Binder variants against an enterobacterial outer membrane protein

The target is a virulence-related outer membrane protein from Enterobacterales.

Target sequence: MKMKKTAAAALILAGSFLGGQSAMAESQTVSIGWAHSSIEDANDLNGVNLQYRYEFNSSWGLMGSFTWMEGDETVRGGFYKSDVKEKYYSLMAGPTWRINDWASLYGALGFANTDVKEHIRYDGGYSGEHSENVTSLAWGAGVMFNPVENLSLNVGYEGTNADYWGKTHAINGFSVGVGYRF

Starting binder sequence: DIGEKAFLLTMYHLKLLFNAIIDYLEADDDEDEEALLAKFASDVRKIVKDYREKFAKLLEEAKKANQ

In silico complex, binder last:
Amino acid sequence: MKMKKTAAAALILAGSFLGGQSAMAESQTVSIGWAHSSIEDANDLNGVNLQYRYEFNSSWGLMGSFTWMEGDETVRGGFYKSDVKEKYYSLMAGPTWRINDWASLYGALGFANTDVKEHIRYDGGYSGEHSENVTSLAWGAGVMFNPVENLSLNVGYEGTNADYWGKTHAINGFSVGVGYRF
Amino acid sequence: DIGEKAFLLTMYHLKLLFNAIIDYLEADDDEDEEALLAKFASDVRKIVKDYREKFAKLLEEAKKANQ
């Protein structure tokens, strides 16, 4: 039930931030989007990006970003078959800067968790399983657009270096999202 | 300076929040899901509350520095 737990986590996070809002806030934005990334020397990941933005004044704000992505691949050798599954989560936060009425920039730092599981099956019926879970520093940057006052569009990038199975794997991704500004 | 303190405070609480999220998401399927959700919700509430309190103190320091 990993999808239900991810949704529950997102709801609790959203409720905790929304429930504590101050009358000093200019505007808030909640966004959902698609996330796509590639792992160095491996397969691509796809998933969902959630963003929250809290604008303090007409120039500055704070954003938070939560990303969930998954991928899998099958690798075949002469006498074995290997199934690899990846799960990726990230949580980042950072400042936003409003350039004008319709455009803003953000930069963010945070953490990513990469979970990799491999199930190997050999000819003759033998099989094995390898897994590793690693947390690494993550960073991102992007742009936010407000074509009209209540609509937000975003395009972002995030990256991290995950060390697992004796090698550093660079993970680079982007997201595209839409949100409601209120 | 106040900017550096705010950055470090934010990163510290972001790490605590991330750890709580991963602990919840990666918990064994054999564990009591109701208890896991309650613990996660409690952890998030505590982390957010602590962050707000400490951030408010930093804002007050910034006010004094600008007087």
């Amino acid at each position: 039930m990993k999808m239900k737990k991810t949704a529950a986590a997102a709801l609790i996070l959203a409720g905790s931030f929304l429930g504590g809002q101050s009358a000093m806030a200019e505007s808030q934005t909640v966004s959902i989007g698609w996330a796509h990334s590639s792992i160095e020397d491996a397969n691509d990941l796809n998933g969902v990006n959630l963003q929250y933005r809290y604008e303090f004044n007409s120039s500055w704000g704070l954003m938070g970003s939560f990303t969930w992505m998954e991928g899998d691949e099958t690798v075949r050798g002469g006498f074995y078959k290997s199934d690899v599954k990846e799960k990726y989560y990230s949580l980042m936060a950072g400042p936003t800067w409003r350039i004008n009425d319709w455009a803003s920039l953000y930069g963010a730092l945070g953490f990513a968790n990469t979970d990799v599981k491999e199930h190997i099956r050999y000819d003759g019926g033998y099989s094995g399983e390898h897994s590793e879970n690693v947390t690494s520093l993550a960073w991102g940057a992007g742009v936010m657009f407000n074509p009209v006052e209540n609509l937000s569009l975003n395009v972002g990038y995030e990256g991290t270096n995950a060390d697992y199975w004796g090698k550093t794997h660079a993970i680079n991704g982007f997201s595209v999202g839409v949100g409601y500004r209120f | 300076d106040i900017g550096e303190k705010a950055f470090l405070l934010t990163m510290y609480h972001l790490k605590l929040l991330f750890n709580a999220i991963i602990d919840y998401l990666e918990a064994d399927d054999d564990e009591d899901e109701e208890a896991l959700l309650a613990k996660f919700a409690s952890d998030v509430r505590k982390i957010v509350k602590d962050y707000r309190e400490k951030f408010a103190k930093l804002l007050e320091e910034a006010k004094k520095a600008n007087q």

All structures and effects on binding described here are computed predictions, not laboratory measurements.

Design 1 changes Y to F at position 24, in the binder's first helix. Predicted affinity stays about the same. Y24 lies against target K5 and A9, with a backbone hydrogen bond to K5. F24 keeps all of this and also reaches target A8, so the hydroxyl appears dispensable. The edit is not carried forward.

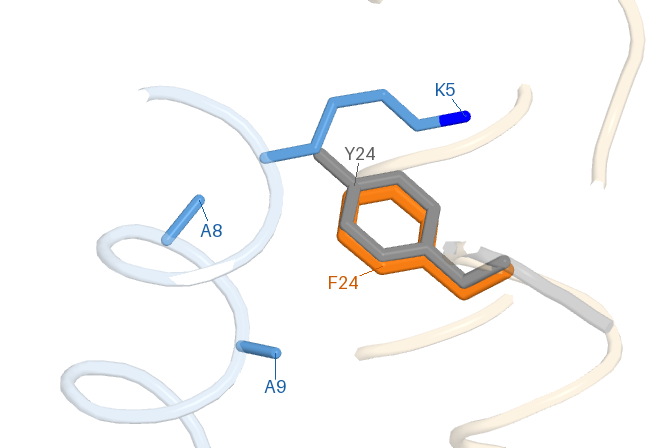
Y to F at position 24 beside target K5, A8 and A9, with the old side chain gray, the new one orange and target residues blue. Dashes in these pictures mark polar contacts in a single prediction; the text follows the consensus of the predictions, so the two can differ.

Design 2 changes L to Y at position 17, also in the first helix, and computed binding goes down. L17 sits among the hydrophobic target residues L13, F17 and L91, whereas the variant cannot be placed reliably. A larger ring with a polar tip may fit this greasy spot poorly. L17 stays.

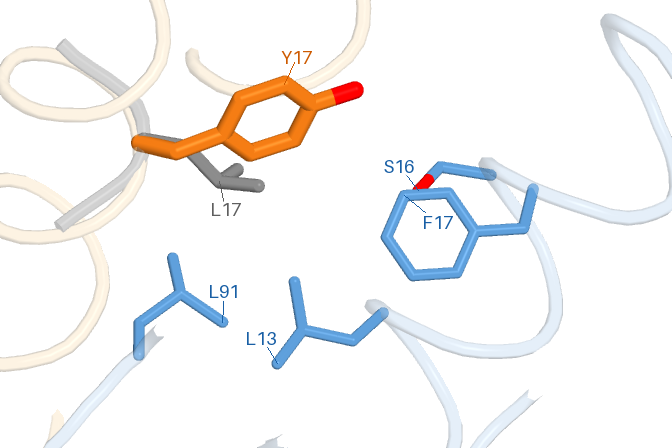
L to Y at position 17, with target L13, S16, F17 and L91.

Design 3 changes A to W at position 27, in the loop between the binder's helices. This is predicted to weaken binding. A27 only grazes target K5, and with tryptophan the binder's placement becomes uncertain. So slight a contact does little to explain the result, though the loop may not accommodate a bulky ring. The edit is dropped.

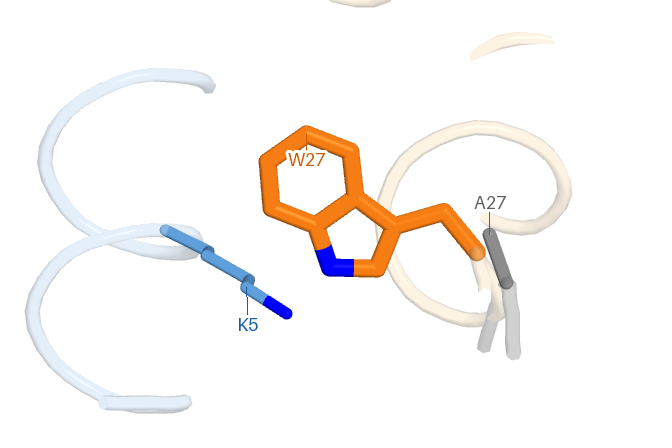
A to W at position 27, next to target K5.

Design 4 changes F to L at position 18 and I to L at position 22, both in the first helix. Predicted affinity falls sharply. F18 covers a broad patch of the target's strands, made of Y89, S90, L91, F111, A112, N113 and T135, while I22 meets target Y89 and N113. The variant has no dependable binding geometry. Leucine probably cannot cover the sheet as a flat ring does, but the two effects cannot be separated. Neither edit is kept.

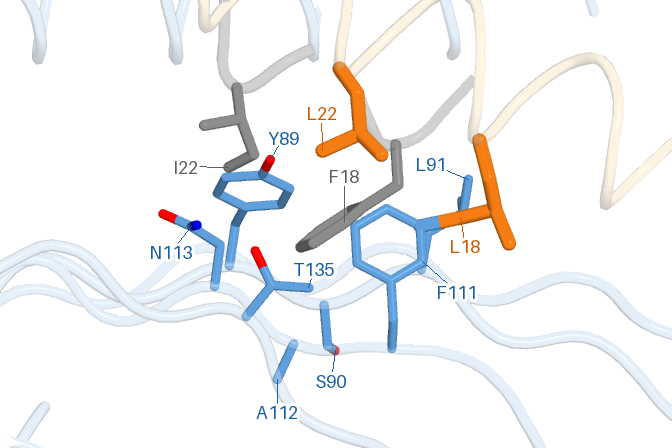
F to L at position 18 and I to L at position 22, with target residues including Y89, L91, F111 and N113.

Design 5 changes F to L at position 40, in the second helix. Computed binding is essentially unchanged. Both side chains rest on target A9 and I12. Elsewhere, binder E33 gains target K5, binder L17 and I21 lose target L91, and I21 also loses target F66. An aromatic ring seems unnecessary at position 40. The starting sequence remains the best design so far.

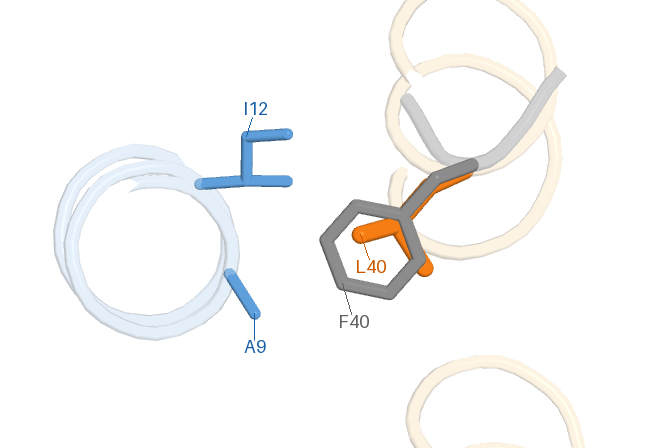
F to L at position 40, against target A9 and I12.

Design 6 changes M to A at position 11 and Y to F at position 24. The pair is predicted to impair binding severely. M11, in the first helix, touches target L109, and Y24 touches target K5 and A9; the variant's contacts are too uncertain to read. Since the edit at 24 is neutral alone, suspicion falls on the alanine, though it is unclear whether the methionine matters for its target contact or for the binder's own structure. Both edits are discarded.

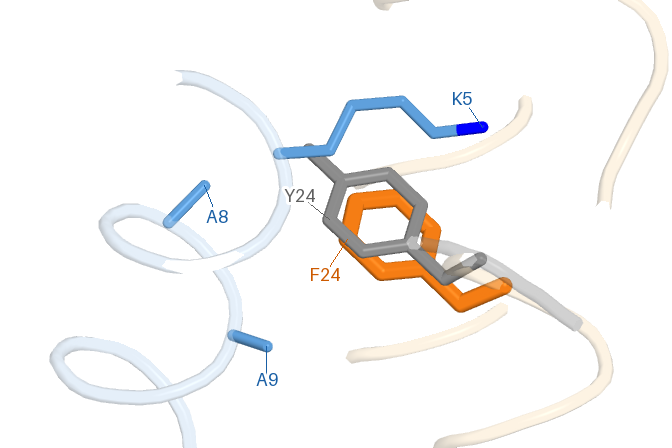
Y to F at position 24, with target K5, A8 and A9.

Design 7 changes E to R at position 26, at the end of the first helix. Computed binding goes down steeply. E26 lies near the similarly charged target D115, so reversing its charge might look helpful, yet the variant finds no well-defined position. That pairing does not explain the outcome. One possibility is that a long cationic side chain is unwelcome near target K2. E26 is retained.

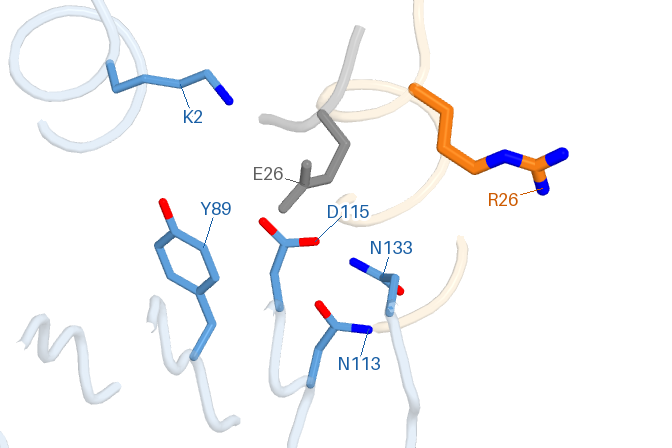
E to R at position 26, overlaid on the earlier design's pose, with target K2, Y89, D115 and N133.

Design 8 changes F to V at position 18 and L to E at position 25. Predicted affinity falls a long way. F18 spreads across the target's sheet and L25 nestles against target K5, T6 and Y89, but no trustworthy arrangement emerges for their replacements. Valine offers less surface and suits a helix poorly, while glutamate puts a charge where a nonpolar side chain sat. Either could be responsible, and neither is kept.

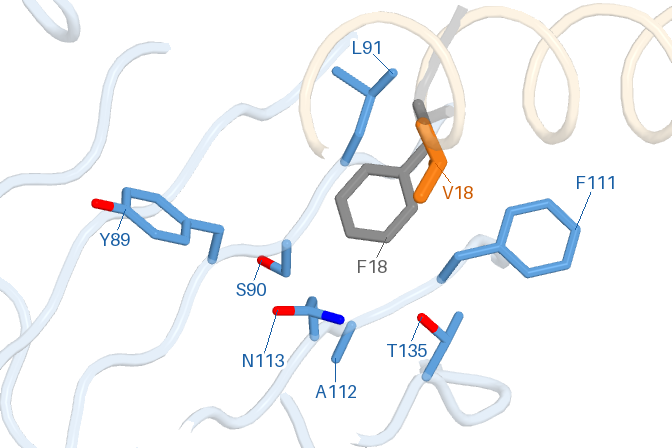
F to V at position 18, overlaid on the earlier design's pose, with target residues including Y89, L91, F111 and T135.

Design 9 changes Y to F at position 51, in the second helix. This is predicted to strengthen binding greatly. Y51 has no consistent target contact, whereas F51 settles against target L62. Binder F55 also gains L62, and Y24 gains target A8. Meanwhile binder M11 leaves target L109, and E26 is no longer close to target D115. Removing the hydroxyl plausibly lets the ring join a hydrophobic patch without the cost of burying a polar group. This becomes the best design so far, and F51 is carried forward.

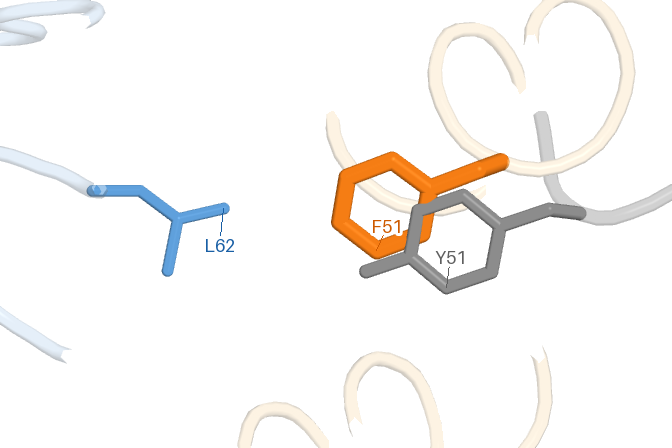
Y to F at position 51, beside target L62.

Design 10 changes L to I at position 8 and F to Y at position 55. Computed binding goes down heavily. L8, in the first helix, makes no lasting contact with the target, while F55, in the second, lies against target F56 and L62. Where the variant sits is unresolved. A hydroxyl may be costly in that nonpolar patch, or the beta-branched isoleucine may disturb the binder's fold. Both edits are set aside.

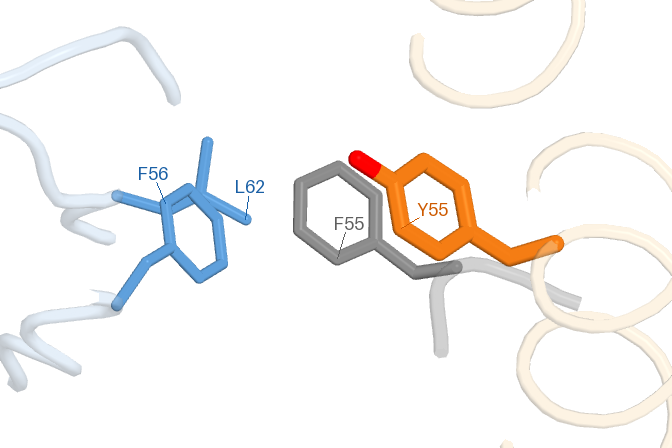
F to Y at position 55, with target F56 and L62.

Design 11 changes L to P at position 14, and predicted affinity falls drastically. L14 reaches from the middle of the first helix to target L91, M92, A93 and F111. With proline, no reliable complex is obtained. Proline lacks the backbone amide hydrogen that a helix needs, so it probably distorts the helix as well as removing a hydrophobic anchor. L14 stays.

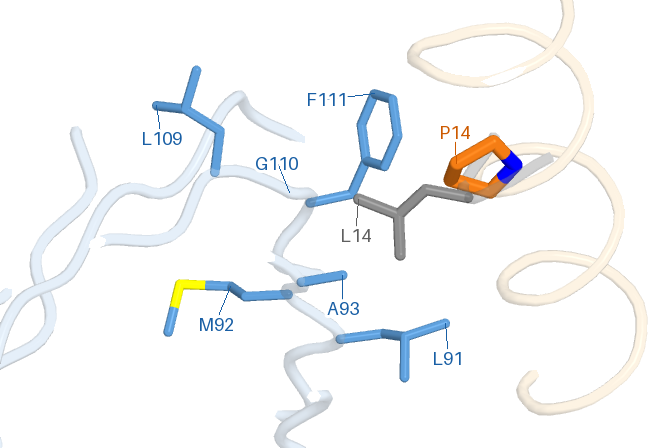
L to P at position 14, with target residues including L91, M92, A93 and F111.

Design 12 changes V to Y at position 44 and R to Y at position 52, both in the second helix. Together they are predicted to weaken binding greatly. V44 touches target I12. Binder R52 lies against target G20 and hydrogen bonds to the backbone of target F17 and to the target's own Y52. The variant's placement is doubtful. Crowding at 44 and the loss of arginine's hydrogen bonds are both plausible causes, and neither edit is carried forward.

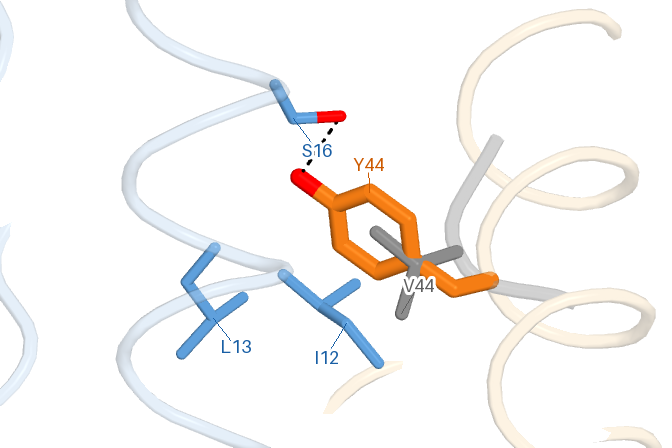
V to Y at position 44, with target I12, L13 and S16.

Design 13 changes F to H at position 18 and L to I at position 59. Computed binding goes down by a wide margin. F18 contacts target L91, F111, A112, N113 and T135, and L59, late in the second helix, contacts target F56. The new side chains cannot be located with confidence. Histidine is smaller and more polar than phenylalanine and may cover the sheet less well, but the accompanying edit again prevents a firm attribution. Both are dropped.

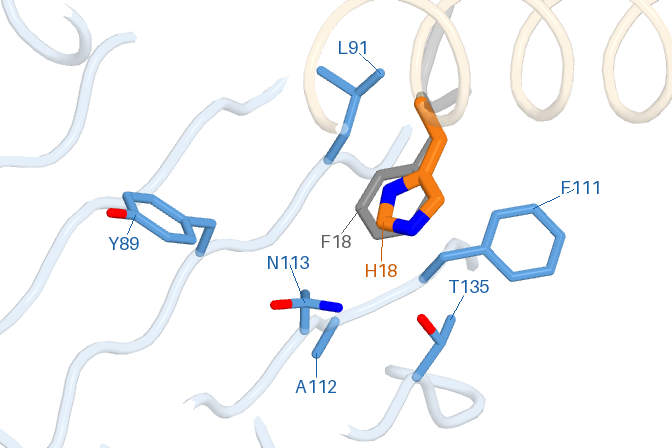
F to H at position 18, with target residues including L91, F111, N113 and T135.

Design 14 changes I to E at position 21, in the first helix. The edit is predicted to impair binding severely. I21 sits among target L13, F66 and L91, and the glutamate variant has no settled position. None of these neighbors can compensate for a buried negative charge, which is the likely problem. I21 is retained.

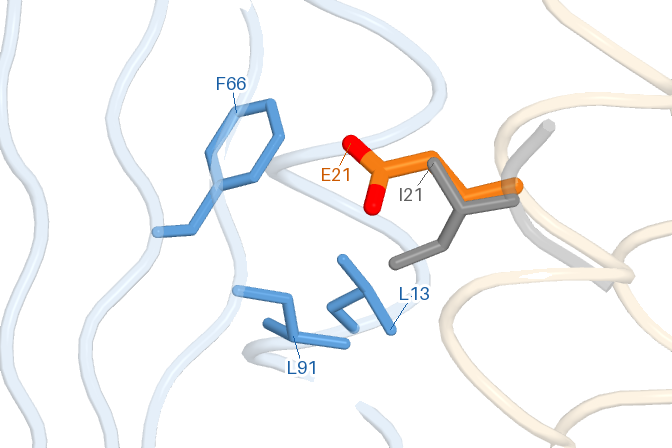
I to E at position 21, among target L13, F66 and L91.

Design 15 changes F to M at position 40. Predicted affinity rises. Methionine touches target A9 and I12, just as phenylalanine does, while binder L17 and I21 lose target L91 and I21 also loses target F66. Leucine gives much the same pattern in design 5 without a benefit, so the contacts do not explain the gain. The flexible, unbranched methionine may simply conform better to the target's helix. The best design so far now carries M40 and F51.

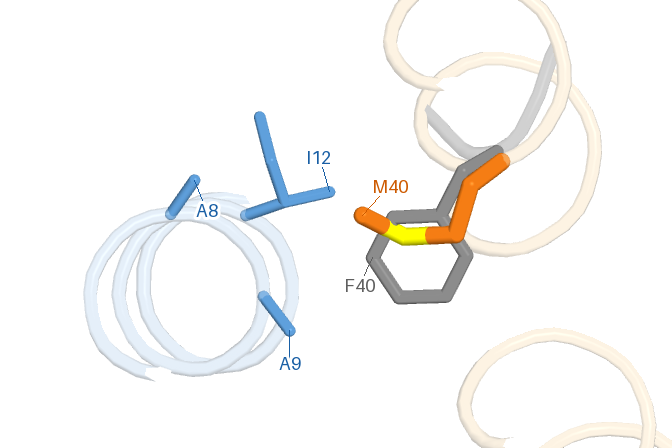
F to M at position 40, with target A8, A9 and I12.

Design 16 changes A to I at position 41, in the second helix, and computed binding goes down. Both residues touch target I12, and binder F18 additionally picks up target S90. No lost contact accounts for the decline; perhaps the branched side chain is awkward in a space that alanine already fills adequately. A41 stays.

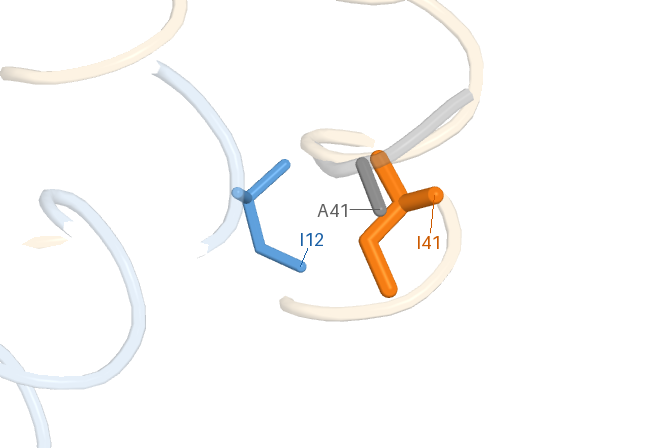
A to I at position 41, against target I12.

Design 17 changes I to T at position 22 and L to I at position 25. The pair is predicted to improve binding. Where I22 leans on target Y89 and N113, T22 forms a hydrogen bond to Y89. I25 keeps leucine's contacts with target K5, T6 and Y89 and adds target K2. Binder F18 also gains target Y89, and I21 gains target A9 and F66. A small hydroxyl-bearing residue may suit this more polar part of the sheet, but neither edit can be credited alone. Both join the best design so far.

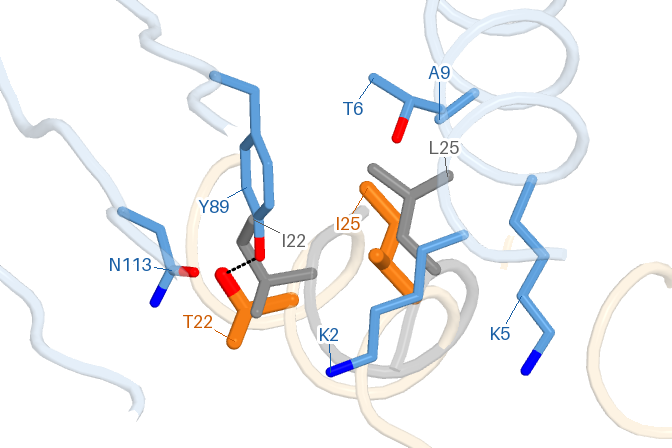
I to T at position 22 and L to I at position 25, with target K2, K5, T6, A9, Y89 and N113.

Design 18 changes E to D at position 26 and F to L at position 51. Predicted affinity falls sharply. In the best design so far, E26 forms a salt bridge with target K2 and hydrogen bonds to target Y89 and N133, despite lying near target D115, and F51 rests on target L62. The variant yields no convincing arrangement. Aspartate keeps the charge but may be too short to reach those partners, and leucine may fill the space beside L62 less well. Neither edit is kept.

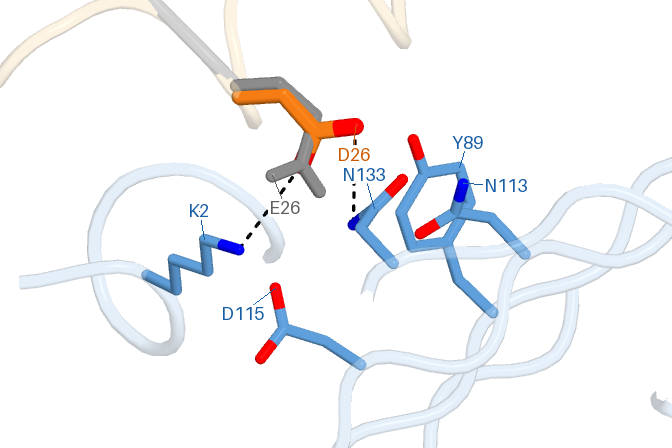
E to D at position 26, with target K2, Y89, N113, D115 and N133.

The best design overall is design 17, whose predicted binding is far better than that of the start. It combines I to T at position 22, L to I at position 25, F to M at position 40 and Y to F at position 51, and its interface is modelled with confidence.

Final binder sequence: DIGEKAFLLTMYHLKLLFNAITDYIEADDDEDEEALLAKMASDVRKIVKDFREKFAKLLEEAKKANQ

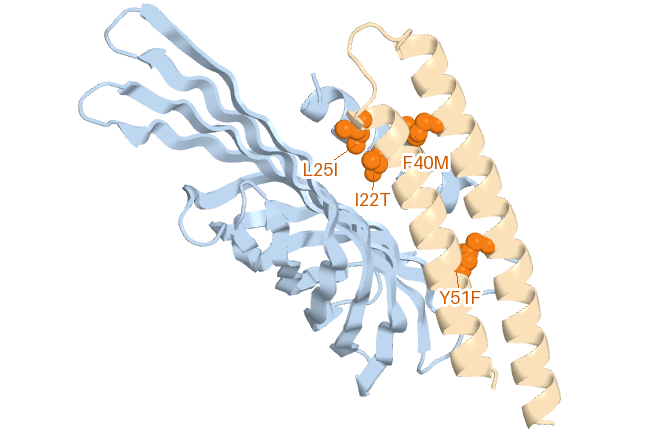
The whole final complex, with the target pale blue, the binder pale orange and the side chains that differ from the start shown as orange spheres.

The predictions favor a binder whose two helices present a mostly hydrophobic surface to both the target's strands and its N-terminal helical segment. On the first helix, L14 and F18 cover the sheet around target L91 and F111, while L17 and I21 supply aliphatic contacts to target A9, L13 and F66. Phenylalanine appears preferred at 18, although every replacement there comes with a second edit. Toward the end of this helix the favored chemistry turns more polar: T22, introduced together with nonpolar I25, hydrogen bonds to target Y89, and E26 reaches target K2, Y89 and N133.

On the second helix, the predictions favor flexible M40 and compact A41 and V44 against target I12, with R52 donating a hydrogen bond to the target's backbone. Nonpolar F51, F55 and L59 cover target F56 and L62, and phenylalanine in place of tyrosine at 51 gives the largest predicted gain from one edit.

The single edits argue against proline at 14, tyrosine at 17, a negative charge at 21, arginine at 26, and added bulk at 27 or 41. The paired edits suggest, less firmly, avoiding alanine at 11, smaller or more polar residues at 18, and tyrosine at 44, 52 or 55.